A binder at this site on the universal stress protein from Rhodospirillales has to satisfy two kinds of chemistry at once. An exposed strand edge offers backbone hydrogen bonds, while the neighbouring helix presents hydrophobic side chains among charged ones. The starting design, a 64-residue minibinder, pairs a strand with that edge and lays its first helix against the target's helix.

Target sequence: MFKTIVVPTDGSVHSKKAIDLAADIADKYDARLIIVHVLMRHASESELEAVCKEIKMPESLAKKFEEMREAFVEMATASPEPGPLFISVPDEILIEVGNLILENARLRAESNGAKDITTQILDGAPAEKIIAIAEKENANLIVMGSRGLGNLAGLLMGSVSHKVSHLSSCTCVTVK

Starting design: NPSEELGFEITLKKEAKLTEKDLDELMDIIMPFASDEDEIEEIRELYRKVRAEYEENQEELQAQ

Computed backbone of the complex, before any changes:
């Protein structure tokens, strides 16, 4: 009997499929759905912006992405040495993106019949945080995508889903 | 997209509190996500694998 379902999401196509499946299960069993997002500290500003463009992005957030692009261009043109340039995404923006992803996921889960939905932002190593929240909430099931944002082979989310399915005491369904 | 992998993978845990009926219902929920006959057969094969693993886990729990 599924009572509590944890669904990690990064806004990717595979995580959206996972939301749909988890919401269908939650509807069938009247289960609680916990949608989690681990802050994407390793994502580039362009990857974050791409996710937000598929969701209706607030003008304030669009302006922040524009300002980051302008800062990057200014740094690149002022740099005397060749090499990779980094602009760190501020925590405020990571949280805004995460909240946007979670709100979109909530609406998607509701449209699929889920009724008891909690959303939560997590910060840290994705597999560890997903396993920890599943244990804390006494989850019966973890539903997650096999691939994540911004990779052809599902490199980042692939290793996360592998670790979670291997190390968690909870049954896992991985959507490919 | 060309994928040789199944659209789903299920990892059961020995201590999971799932019944045989829960597994059947999970497969029924998953089946509508199949887009063609090849994917339907892959889900049927997935069910057979998951069912075998469930039975093996039940035997191990009873042996301990």
């Amino acid at each position: 009997m599924f009572k509590t379902i944890v669904v990690p999401t990064d806004g990717s196509v595979h995580s959206k499929k996972a939301i749909d499946l988890a919401a269908d299960i939650a509807d069938k069993y009247d289960a609680r759905l916990i949608i989690v997002h681990v802050l994407m500290r390793h994502a580039s500003e362009s990857e974050l912006e791409a996710v937000c463009k598929e969701i209706k992005m607030p003008e304030s957030l669009a302006k922040k992405f524009e300002e980051m692009r302008e800062a990057f261009v200014e740094m690149a043109t002022a740099s005397p040495e060749p090499g990779p340039l980094f602009i760190s995404v501020p925590d405020e923006i990571l949280i805004e993106v995460g909240n946007l992803i979670l709100e979109n996921a909530r609406l998607r889960a509701e449209s699929n019949g889920a009724k008891d939905i909690t959303t939560q932002i997590l910060d840290g190593a994705p597999a560890e945080k997903i396993i920890a929240i599943a244990e804390k909430e006494n989850a019966n099931l973890i539903v997650m995508g096999s691939r994540g944002l911004g990779n052809l082979a599902g490199l980042l989310m692939g290793s996360v889903s592998h670790k979670v399915s291997h190390l968690s005491s909870c049954t896992c369904v991985t959507v490919k | 997209n060309p994928s040789e992998e199944l659209g789903f993978e299920i990892t059961l845990k020995k201590e999971a509190k799932l019944t045989e009926k829960d597994l059947d219902e999970l497969m029924d929920i998953i089946m509508p996500f199949a887009s063609d006959e090849d994917e339907i057969e892959e889900i049927r094969e997935l069910y057979r694998k998951v069912r075998a693993e469930y039975e093996e886990n039940q035997e191990e729990l009873q042996a301990q």

All structures and outcomes here are computed, and none is measured. Each design is compared with the template, the best design up to that point. Mutations are always in the binder, and target residues are labelled as such.

## Design 1

L12F+K13M+K17R changes the loop after the binder's strand. K13 hydrogen-bonds to the backbone of target S165, H166 and S168, while L12 and K17 only graze the target. Predicted binding is reduced. No reliable pose emerges, so the loss cannot be traced to one mutation.

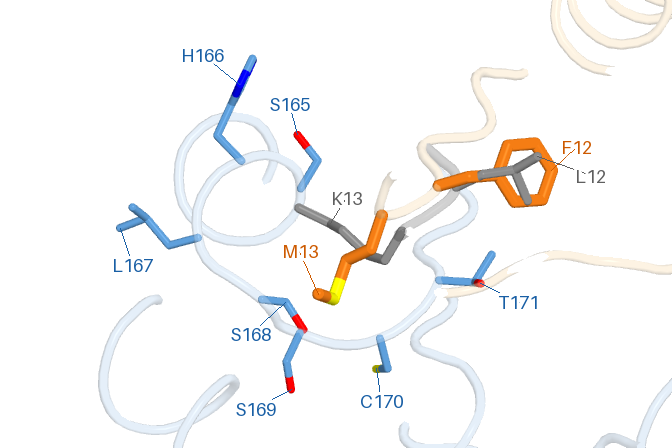
K13M and L12F near target S165 to T171, with old side chains in gray, new ones in orange and target residues in blue. In every panel, a dashed line is a polar contact in that particular model; the text follows the consensus of the predictions, so the two can differ.

## Design 2

E25D+F33R alters the first helix, where E25 touches target K28 and Y29, and F33 rests on target D20 and L21. The predicted effect is positive, and this becomes the template. D25 keeps the hydrogen bond to target Y29 and adds a salt bridge to target K28. R33 forms a salt bridge with target D24 and a hydrogen bond to the backbone of target D20. Charge pairing probably helps, though either mutation could be responsible.

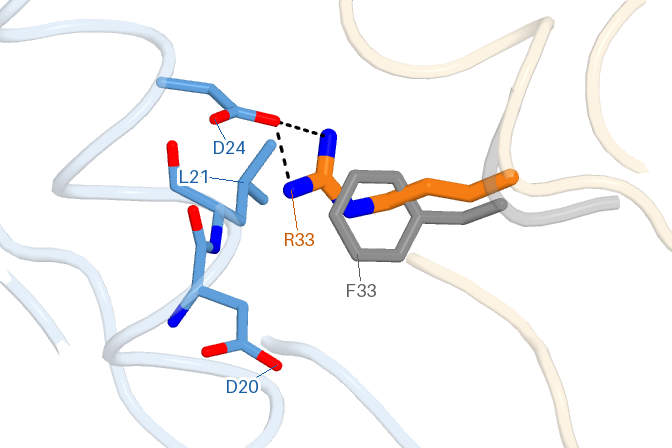
F33R with target D20, L21 and D24.

## Design 3

G7S+F8Y sits on the strand. G7 pairs with the backbone of target K176, and F8 lies against target L21 and V175. Predicted binding is improved, and both mutations are kept. The same contacts persist, and binder E5 now touches target K176. Serine may steady the strand, being less flexible than glycine, but the contacts explain little.

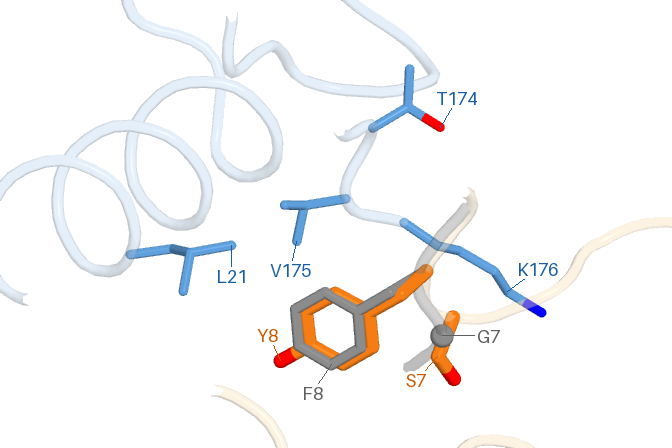
F8Y and G7S with target L21, T174, V175 and K176.

## Design 4

In E5D+L12F, the outgoing E5 forms a salt bridge with target R147 and touches target K176, while L12 brushes target T171. The result is a predicted loss. The shorter D5 lacks the salt bridge, and F12 gains no contact for its added bulk. Either could account for the decline.

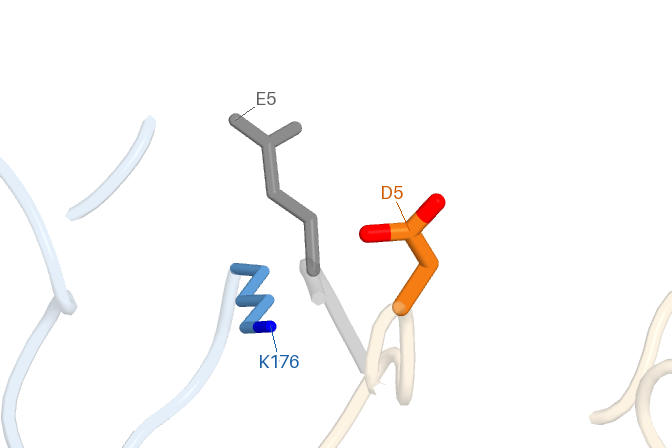
E5D near target K176, with the old binder laid onto the new pose.

## Design 5

E5Y+I10F+T11Y replaces the same glutamate and two strand residues: I10, against target V173, and T11, which touches target S165 and pairs with target C172. The combination is predicted to be deleterious. Y5 loses the salt bridge, F10 still meets target V173, and Y11 reaches target H166. Binder K13, L18 and D22 each lose contact, suggesting that the rings disturb the surrounding fit.

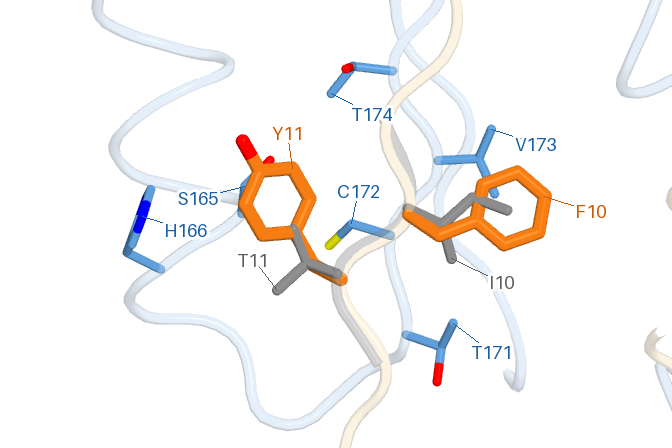
T11Y and I10F with target S165, H166 and T171 to T174.

## Design 6

E5W+E9F+L26F again replaces E5, along with E9, which pairs with the backbone of target T174, and L26, which contacts target F2 and I25. Predicted binding is sharply reduced. The complex has no dependable pose. Exchanging acids for rings near target R147 and K176 may contribute, but no mutation is isolated.

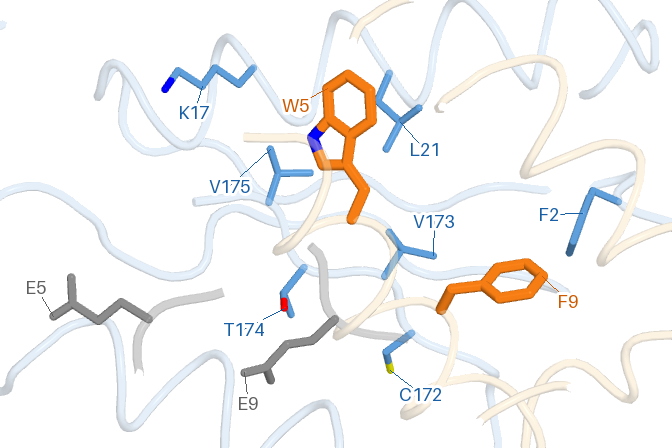
E5W and E9F on the earlier design's pose, with target residues including K17, L21 and C172 to V175.

## Design 7

K13P+K17D+I30M removes the hydrogen bonds from K13 to the target backbone. K17 has no steady partner, and I30 touches target L21. A predicted gain makes this the template. P13 lies against target S169, C170 and T171, D17 grazes target M1 and N140, and M30 reaches target V173 as well as L21. The lysine's hydrogen bonds appear dispensable here, perhaps because proline stiffens the loop or methionine fills more space.

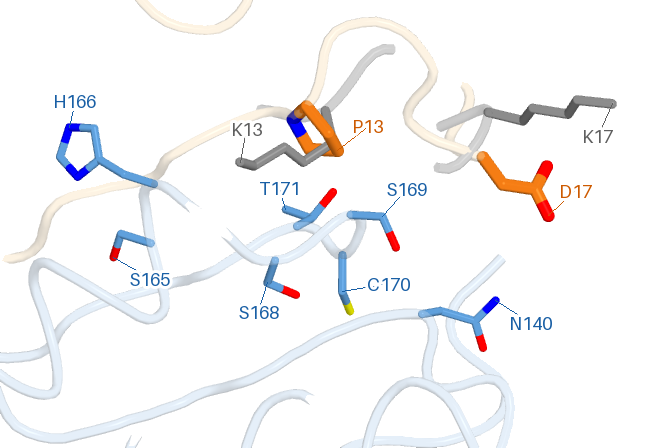
K13P and K17D with target N140, S165, H166 and S168 to T171.

## Design 8

A16K+D25E+M30I changes A16, which skims target T171, and reverts two helix positions. D25 bonds to target K28 and Y29, and M30 spans target L21 and V173. The predicted effect is strongly negative. K16 finds target C170 and the backbone of target A139, but E25 loses the salt bridge and I30 only just reaches target L21. Binder L12 and L18 also leave target T171, so looser packing is a likely cause.

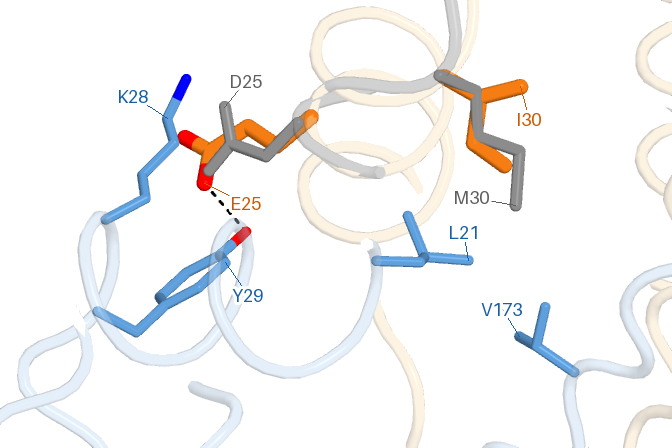
D25E and M30I with target L21, K28, Y29 and V173.

## Design 9

Of the residues replaced in D22N+P32G+Y47M, only D22 contacts the target steadily, at M1, F2 and Y29. The set is predicted to be beneficial and is carried forward. N22 keeps the hydrogen bonds without the charge, while G32 and M47 have no steady target contact. Binder D17 now pairs with the backbone of target M1, and R33 adds a salt bridge to target D20. A subtle repositioning may be responsible, although it also brings binder K21 near the like charge of target K28.

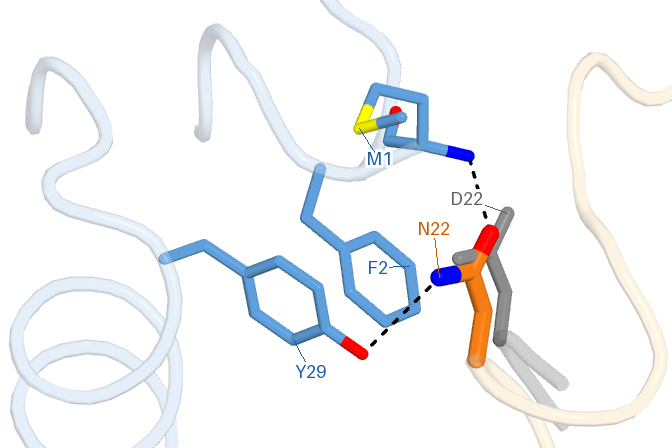
D22N with target M1, F2 and Y29.

## Design 10

L12E+P13A returns to the loop, where L12 lightly touches target T171 and P13 covers target S169 to T171. A large predicted loss follows, with no trustworthy pose. Alanine may leave the loop too flexible, or the new charge may be poorly accommodated.

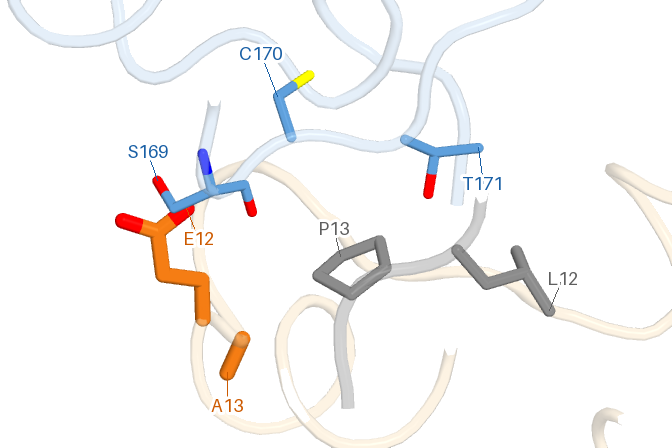
P13A and L12E on the earlier design's pose, with target S169, C170 and T171.

## Design 11

E9P+N22Q affects both strand and helix. E9 pairs with target T174 and forms a salt bridge with target K176, while N22 hydrogen-bonds to target M1 and Y29. Predicted binding is greatly reduced, and the pose is uncertain. Proline has no backbone NH to donate, so it probably breaks the strand pairing, though N22Q may contribute.

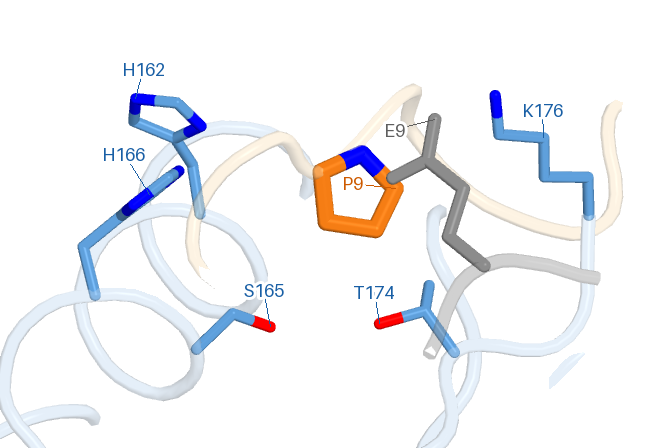
E9P on the earlier design's pose, with target H162, S165, H166, T174 and K176.

## Design 12

L6Q+E9P+N22H replaces the same two residues plus L6, which leans on target K17. This is predicted to be strongly deleterious. Again no credible pose is found. The shared proline is the natural suspect, but both designs also give up N22.

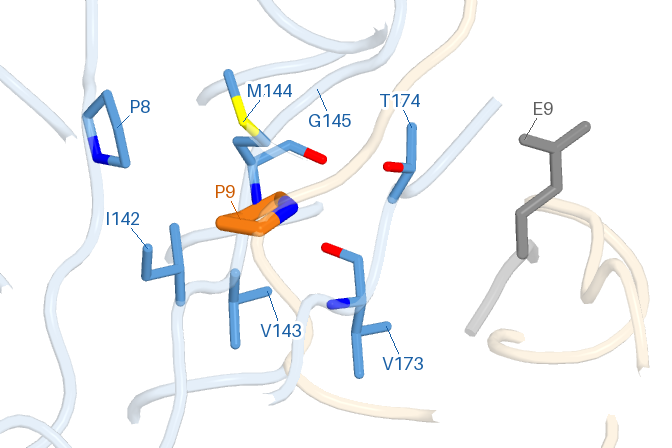
E9P on the earlier design's pose, with target P8, I142 to G145, V173 and T174.

## Design 13

E9K+T11S+L26F reverses the charge facing target K176, trims T11 beside target S165, and enlarges L26 against target I25. The predicted effect is negative. Both strand positions keep their backbone pairing, S11 adds a hydrogen bond to target S165, and F26 reaches target F2 and L141. Losing the salt bridge at position 9, and the bond from binder D17 to target M1, may outweigh these additions.

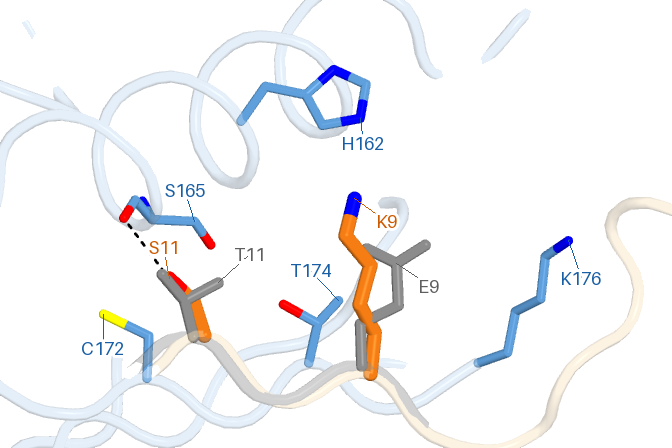
T11S and E9K with target H162, S165, C172, T174 and K176.

## Design 14

S7G+D25E+R33F restores three starting residues. S7 pairs with target K176, D25 contacts target K28 and Y29, and R33 bonds to target D20, D24 and N112. Predicted binding is reduced. E25 still bonds to target Y29, but F33 cannot form salt bridges. G7 bonds to target T174 instead, and binder Y8 and E9 lose target L21 and K176, respectively. Both lost charge pairs and a shifted strand plausibly matter.

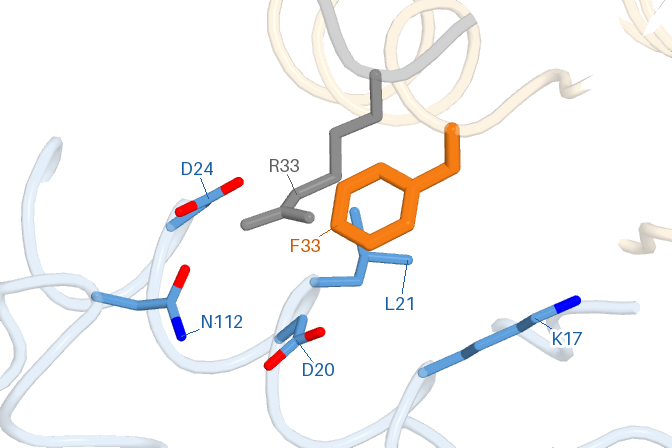
R33F with target K17, D20, L21, D24 and N112.

## Design 15

T11Y+D25Y puts rings in place of T11, beside target S165, and D25, which hydrogen-bonds to target Y29. The outcome is a predicted loss. Y11 spreads onto target H166 and T174, while Y25 touches target M1 and Y29 without the hydrogen bond. Binder E9, I10 and D17 lose contacts, again suggesting that bulk displaces other interactions.

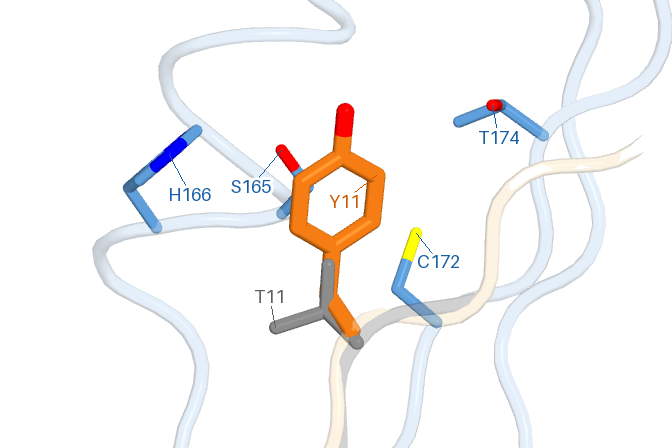
T11Y with target S165, H166, C172 and T174.

## Design 16

S7R+T11A changes the strand residues paired with target K176 and C172. Predicted binding is essentially unchanged, and the template stays. Both pairings survive, and A11 still touches target S165. These positions seem to work mainly through their backbones.

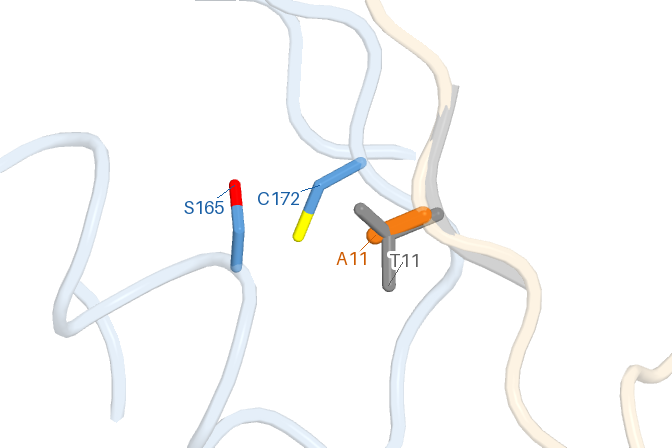
T11A with target S165 and C172.

## Design 17

E5D+S7Q shortens E5, which now only brushes target K176, and replaces S7, paired with that residue. The pair is predicted to be neutral and is not adopted. Q7 adds a hydrogen bond to the backbone of target K176, perhaps offsetting the lost salt bridge from binder E9. With no salt bridge left at position 5, D5 may cost little.

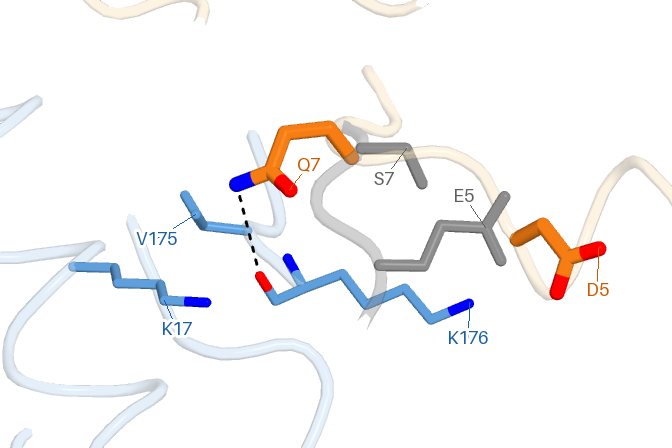
S7Q and E5D with target K17, V175 and K176.

## What the predictions favor

The best overall is design 9, which carries G7S+F8Y+K13P+K17D+D22N+E25D+I30M+P32G+F33R+Y47M. Its modelled interface is confident, and its predicted binding is much improved over the start.

Final design: NPSEELSYEITLPKEADLTEKNLDDLMDIMMGRASDEDEIEEIRELMRKVRAEYEENQEELQAQ

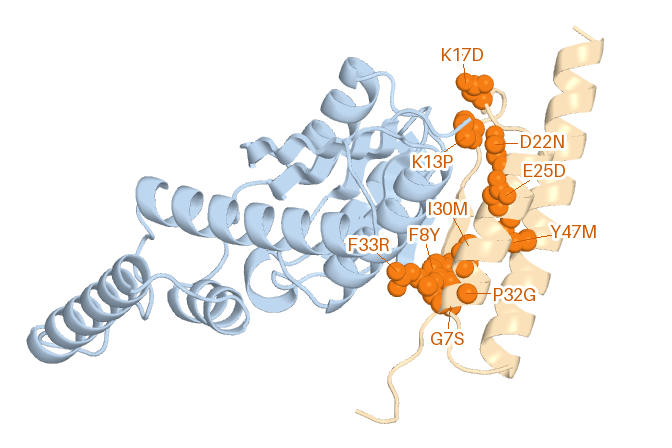
The final complex, with the target pale blue, the binder pale orange and side chains that differ from the start as orange spheres.

The predictions favor an intact strand, with binder positions 7, 9 and 11 paired to target K176, T174 and C172. Position 7 accepts varied polar side chains, 9 suits glutamate beside target K176, and 11 suits a small residue. Between them, Y8 and I10 supply hydrophobic cover for target L21, V175 and V173. In the loop, P13 fits against target S169 to T171, and L18 against target F2.

Along the helix, the favored pattern is asparagine at 22 and aspartate at 25 to bond with target Y29, leucine at 26 against target I25, methionine at 30, and arginine at 33 facing target D20 and D24.

Designs with proline or lysine at 9, aromatic rings at 5, 9 to 12, 25 or 26, or a return to glutamate at 25 all show predicted losses. Because every mutation comes with others, these preferences are inferences from combinations.